# A nanobody against the mitochondrial 10 kDa heat shock protein

Our target was the mitochondrial 10 kDa heat shock protein, the co-chaperonin that helps Hsp60 fold proteins. The site consisted of a short strand with accessible backbone, a neighboring loop, and a lysine-bearing helix near the N terminus.

Here is the target: MATKLKSAKSIVPLLDRILVQRIKADTKTASGIFLPEKSVEKLSEGRVISVGKGGYNKEGKLAQPSVAVGDRVLLPAYGGSNIKVGEEEYSLYRDHELLAIIKE

And here is the starting nanobody: QVQLVESGGGSVQAGGSLRLSCAASGSTISRYTMGWFRQAPGKEREGVAALSGGFGKTYYANSVKGRFTVSLDNAKNTVYLQMNSLKPEDTALYYCAALRIYFPDDIDPEDVDYWGQGTQVTVSA

Here is the predicted structure of the unmutated complex.
Amino acid sequence: MATKLKSAKSIVPLLDRILVQRIKADTKTASGIFLPEKSVEKLSEGRVISVGKGGYNKEGKLAQPSVAVGDRVLLPAYGGSNIKVGEEEYSLYRDHELLAIIKE
Amino acid sequence: QVQLVESGGGSVQAGGSLRLSCAASGSTISRYTMGWFRQAPGKEREGVAALSGGFGKTYYANSVKGRFTVSLDNAKNTVYLQMNSLKPEDTALYYCAALRIYFPDDIDPEDVDYWGQGTQVTVSA
Repeated sequence: MATKLKSAKSIVPLLDRILVQRIKADTKTASGIFLPEKSVEKLSEGRVISVGKGGYNKEGKLAQPSVAVGDRVLLPAYGGSNIKVGEEEYSLYRDHELLAIIKE
Repeated sequence: QVQLVESGGGSVQAGGSLRLSCAASGSTISRYTMGWFRQAPGKEREGVAALSGGFGKTYYANSVKGRFTVSLDNAKNTVYLQMNSLKPEDTALYYCAALRIYFPDDIDPEDVDYWGQGTQVTVSA
């Protein structure tokens, strides 16, 4: 049996890739009624768990990612590469695929 | 390339206080999880405290909770470790560290991307 990944620490993003843990939006209404799946699709957020060293530009220089460890980010509706580590779900994105940093 | 330079170590009697500083160059500390590690003679390097600059989340080892406080000054690109109520068992070489990974529970030396050279803290009985 291969050793199960003990955490997201075992995933080291290459180049400008960003490892993100998804944050689910609240699906309940004020009355406690569960919202349909379609009504929650417009909000997708994540927390940046780790960042790659960055991507190389045409001149061979390393360009750092636009986000930093711990950032809260707005995610696109589609895309990313999904990874399950135990019960937790993560997604890998290229830097340019992230939509925004959400300031707290 | 990030360079980290610690300062503020020294000798103090038990019950005293010290404040360590770690000045960073080559990148902005808010892009990293900034941590403090220590290594006592004959022991392995252990995590002491950490702070994620992007979210402000902190971590403290159980042995230092309530006594140590980690903070940062983005304008000076510097992270601090305020150490109060020092005990002889806090005697160690203290290292500043930068990590490109966020962990809410603890920090491991194996995950460190950049190390400082360390500053000695000695607490006499």

Residues are numbered sequentially along each chain, with no antibody scheme. Every structure and effect on binding here came from computation, and none from experiment.

At the outset, the binder's CDR3 lay along target strand R47 to V51 and reached K9 in the helix, while CDR1 and CDR2 met the target's stretch from Q64 to G70. Each variant was built on the running best and compared with it.

## The backbone contacts of CDR2 and CDR3

We began with S52Y in CDR2, where the serine hydrogen-bonded to the backbone of target V69. Predicted binding was about the same, and the starting design remained the running best. The tyrosine found no lasting partner, which suggested that the serine's bond was dispensable.

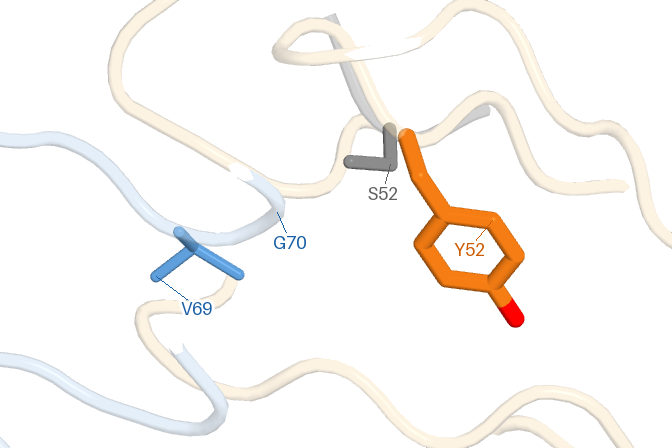
S52Y near target V69 and G70, with the old side chain in gray, the new one in orange and target residues in blue. Each close-up shows one of several predicted models, with close polar atoms joined by dashes; only those that persist from model to model count as bonds in the text.

Next came S52D+R100A, changing that same serine along with a CDR3 arginine that bonded to the backbone of target V51 and leaned against V51 and K53. The pair was disfavored by the calculation and dropped. The binder could not be placed reliably. An aspartate may have been unwelcome near backbone carbonyls, or alanine may have offered too little contact, but the two effects could not be separated.

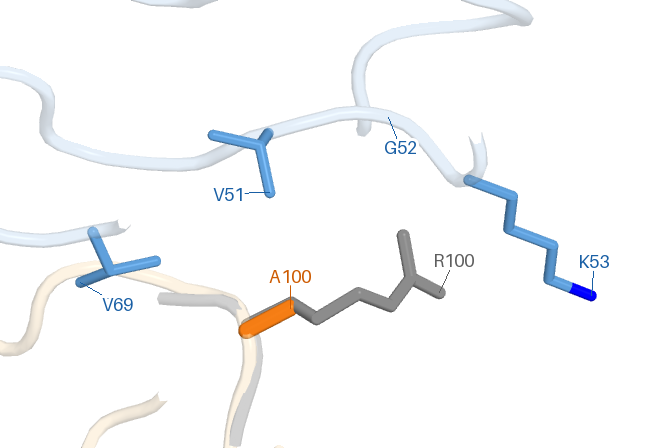
R100A, with the variant laid onto the earlier design's pose, beside target V51, G52, K53 and V69.

Y102T replaced a CDR3 tyrosine that rested on target R47, I49 and V69 and paired its backbone with that of I49. This variant was a poorer predicted binder, with no dependable docking arrangement. Threonine can make the same backbone bond in principle, so the likely loss was the broad packing surface of the ring. The tyrosine stayed.

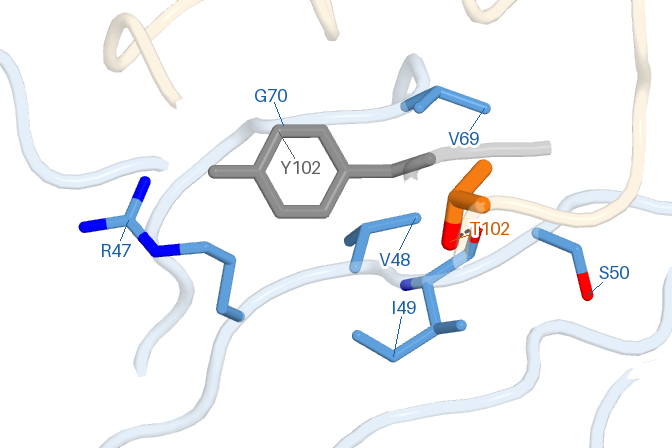
Y102T beside target R47 through S50, V69 and G70.

## CDR1 and the loop around target Q64

Over in CDR1, S27V changed a serine that only grazed target Q64. The calculation was essentially indifferent, and the substitution was not kept. Valine made no persistent contact, as one might expect at the rim of an interface.

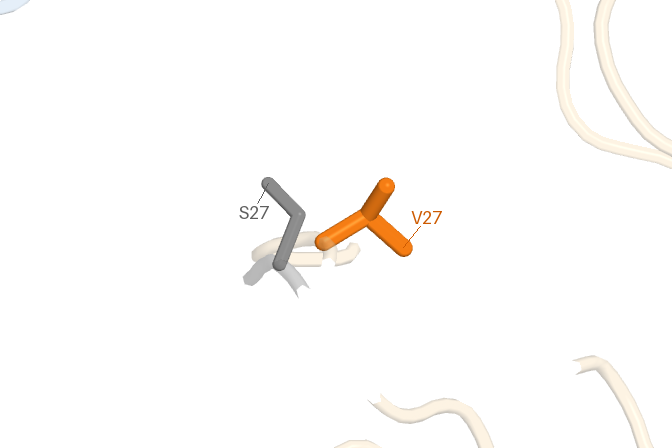
S27V, with the old binder laid onto the new pose and no target residue close enough to draw.

S27Y+Y32N altered two binder residues that each just brushed target Q64. Together they were predicted to diminish binding, and were discarded. No clear bound arrangement emerged, and such faint original contacts did not explain the loss.

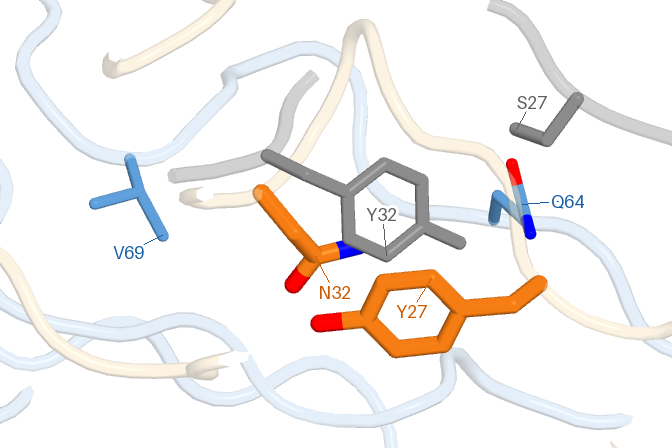
S27Y+Y32N with target Q64 and V69.

## CDR3 between the strand and the helix

R100N+I101L changed two neighbors in CDR3. The arginine, remember, bonded to the backbone of target V51 and lay against the similarly charged K53, while the isoleucine touched target K9, I49 and S50. This variant was predicted to bind better and became the running best.

N100 sat against target S50 and kept a hydrogen bond to the V51 backbone, and L101 rested on K9. Elsewhere, binder R31 gained a backbone-to-backbone bond with target V69, while binder Y102 lost its packing there. A neutral amide plausibly relieved repulsion from K53 while still serving the strand, although the credit belonged to the pair.

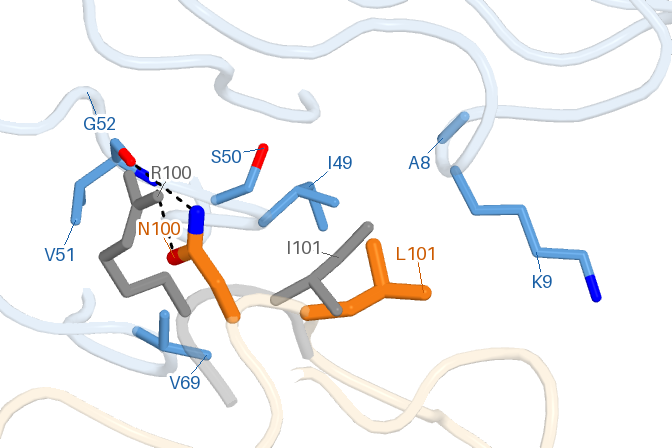
R100N+I101L among target A8, K9, I49 through G52 and V69.

On that new background, D111G removed an aspartate that lay against target K9 and formed a salt bridge with it. Predicted binding hardly moved, so D111 stayed. Glycine held no regular contact, but binder R31 gained a bond to the backbone of target G52, and L101 reached target A8. Those gains may have compensated, or the salt bridge may have been worth little, as exposed ones often are.

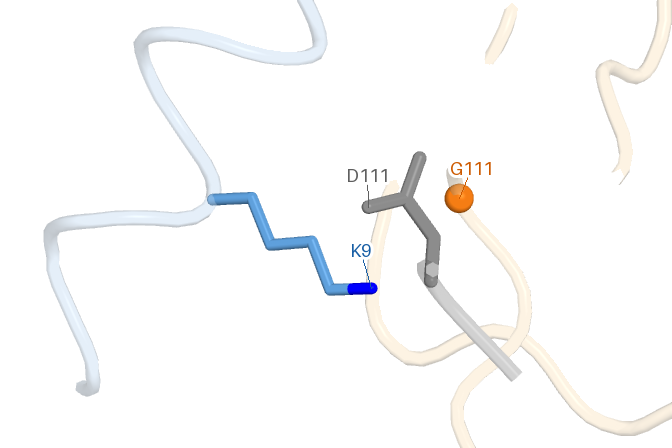
D111G next to target K9.

G53S+N100F combined a change at a CDR2 glycine, which had no consistent target partner, with one at the asparagine facing target S50 and V51. The calculation strongly disfavored it, and it was set aside. There was no trustworthy model of the complex to inspect. A bulky ring unable to hydrogen-bond may have suited the strand poorly, though losing glycine's flexibility could also have mattered.

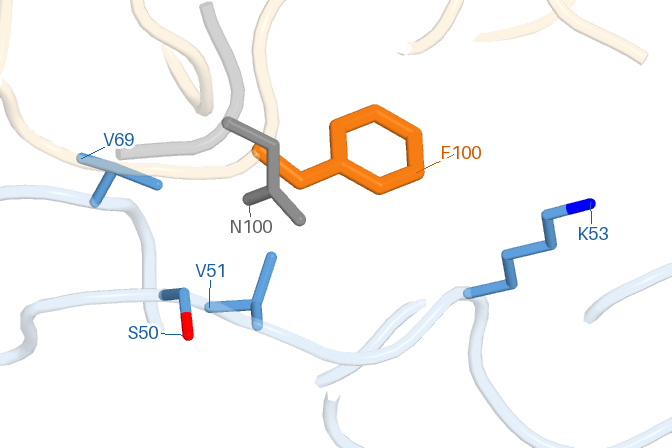
N100F with target S50, V51, K53 and V69.

## CDR1 and CDR2 around target V69 and G70

Y32S took the ring from a CDR1 tyrosine that made only glancing contact with target V69. It was predicted to destabilize the complex, and Y32 was retained. The binder's placement became uncertain. Since the earlier variant containing Y32N had also lost ground, one reasonable inference was that this ring supported the binder's own loops.

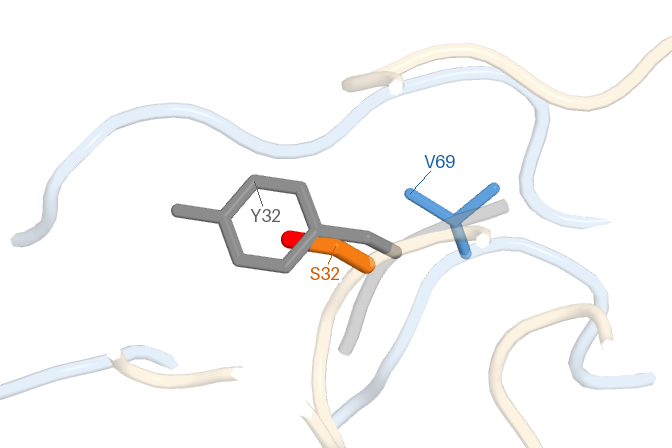
Y32S near target V69.

In S52D+F55L, both original residues had light contacts: the serine with target V69 and G70, the phenylalanine with target R47, G70, D71, I102 and E104. The result was a far poorer predicted binder that settled into no convincing position, and it went no further. Both variants containing S52D had now suffered, perhaps from putting negative charge near backbone carbonyls and target D71, but that substitution was never tested alone.

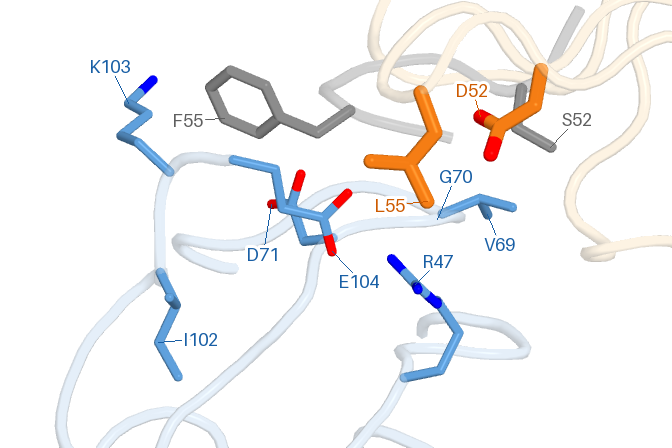
S52D+F55L with target R47, V69 through D71 and I102 through E104.

R31D reversed the charge of the CDR1 residue whose backbone paired with that of target V69. Binding was predicted to diminish sharply, so the running best was unchanged. Without a reliable structure, the reason was conjecture: a short carboxylate is costly to strip of water, and offers little of the hydrocarbon surface that arginine's long stem can lay against a loop.

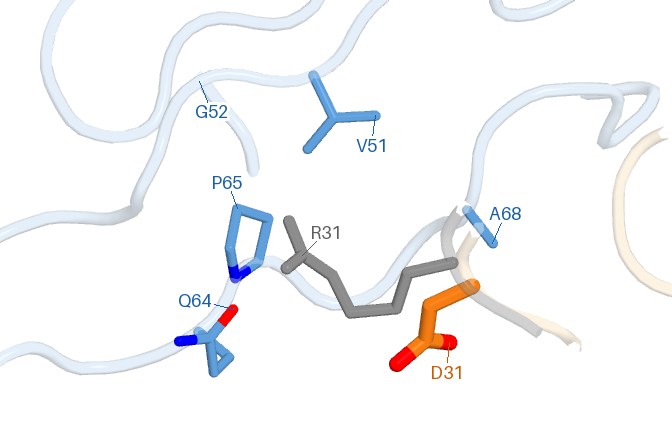
R31D beside target V51, G52, Q64, P65 and A68.

F55Y added a hydroxyl to the CDR2 ring that skimmed target R47, G70, D71 and the C-terminal end. It was predicted to bind about equally well and was not carried forward. The tyrosine settled against target G70 and E104, but closer contact brought no evident benefit.

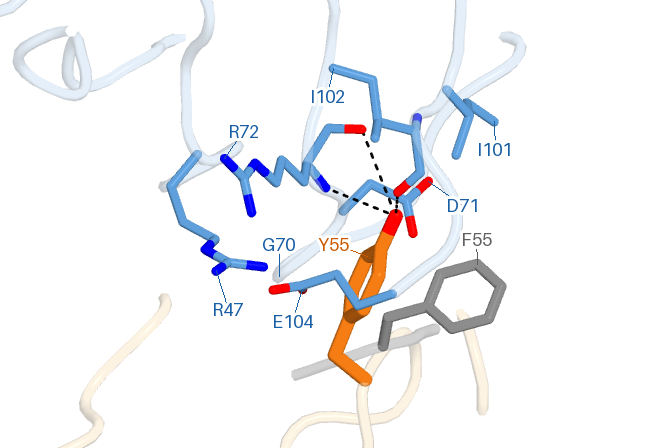
F55Y among target residues including R47, G70, D71 and E104.

F55N exchanged that same loosely held phenylalanine for a small polar amide. This substitution was predicted to stabilize the complex, and it joined the running best. N55 lay against target G70, binder G54 gained a backbone-to-backbone bond with target V69, and binder Y102 recovered its packing on V69. Notice that both additions involved other residues. Asparagine may have let CDR2 fit the target backbone in a way that neither ring allowed.

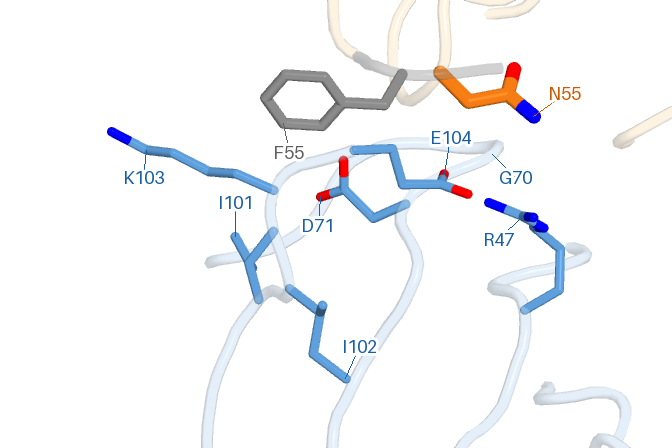
F55N with target R47, G70, D71 and I101 through E104.

Then came R31L. In the running best, this arginine lay on target Q64, hydrogen-bonded to the backbone of P65, and paired its own backbone with V69. The variant was a far better predicted binder and took over as the running best.

Leucine gave up the P65 bond but kept the V69 pairing and nestled against both Q64 and A68, while binder T28 gained a hydrogen bond to target Q64. Taken with the aspartate result, this suggested that the position rewarded compact nonpolar packing more than either charge.

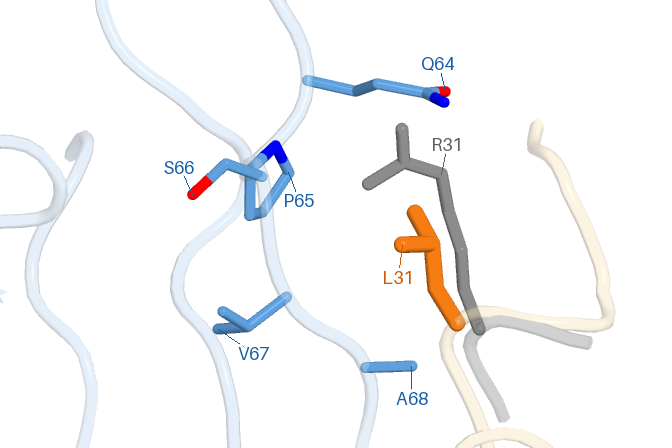
R31L against the target loop from Q64 to A68.

## CDR3 at target A8 and V51

L101N put an amide of similar size in place of the binder leucine that rested on target A8. It was predicted to bind worse, and leucine was kept. Asparagine made only faint contact with target K9, I49 and V69, although binder Y32 picked up packing on target V51. The likely cost was losing a hydrophobic contact with the helix.

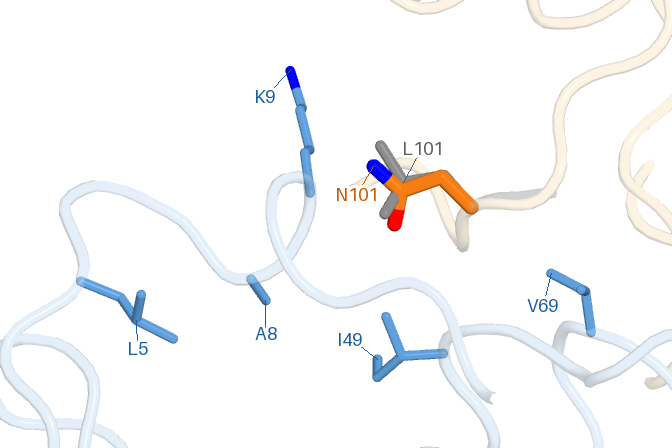
L101N among target L5, A8, K9, I49 and V69.

N100A trimmed the asparagine that lay against target S50 and V51 and bonded to the V51 backbone. The calculation heavily disfavored the change, and it was not adopted. Alanine merely brushed target I49, S50, V51 and V69, and the hydrogen bond was gone. Avoiding positive charge was apparently not enough here: the side chain also seemed to need to reach the strand and bond to it.

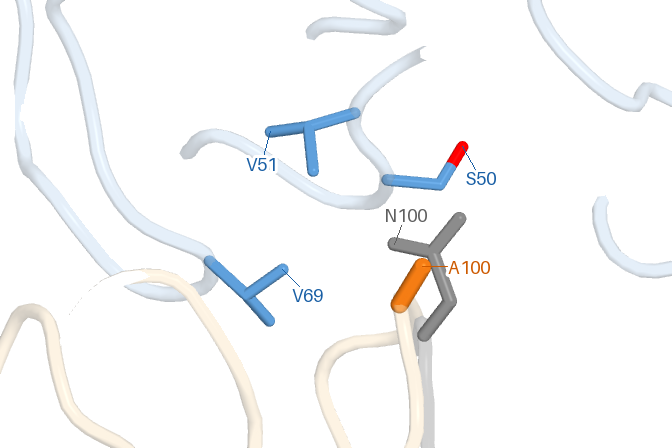
N100A facing target S50, V51 and V69.

## The whole interface

The best design overall carried R31L+F55N+R100N+I101L. It was predicted to bind far better than the starting nanobody, with a confidently modelled interface.

Its sequence was: QVQLVESGGGSVQAGGSLRLSCAASGSTISLYTMGWFRQAPGKEREGVAALSGGNGKTYYANSVKGRFTVSLDNAKNTVYLQMNSLKPEDTALYYCAALNLYFPDDIDPEDVDYWGQGTQVTVSA

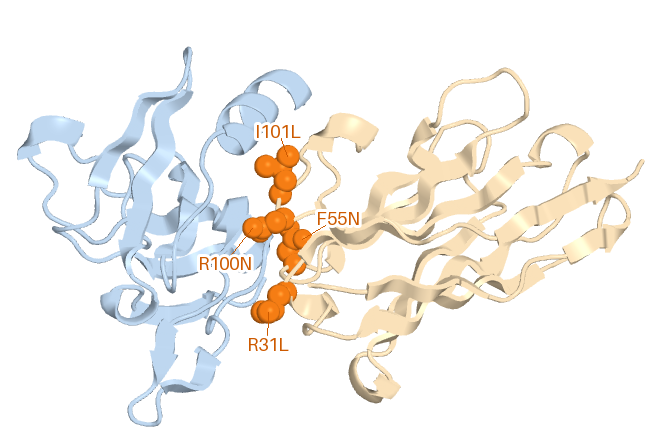
The final complex, with the target in pale blue, the binder in pale orange and side chains that differ from the start as orange spheres.

So what did this target want? The predictions favored hydrogen bonds to its backbone, with snug packing around them. Binder L31, S52 and G54 all bonded to the backbone of target V69, while N100 and Y102 bonded to the target strand at V51 and I49. The preferred binder side chains were nonpolar leucines at 31 and 101, small neutral amides at 55 and 100, and tyrosine rings at 102 and, probably for support, at 32. At the helix, binder P104 rested on target L5, and D108 and D113 formed salt bridges with target K6 and K9, though none of those three was varied.

The calculations argued against aspartate at binder position 31, asparagine at 101, and shrinking 32 or 102 to a small polar residue or 100 to alanine. Aspartate at 52 and phenylalanine at 100 were also suspect, with the caution that each was seen only alongside another substitution.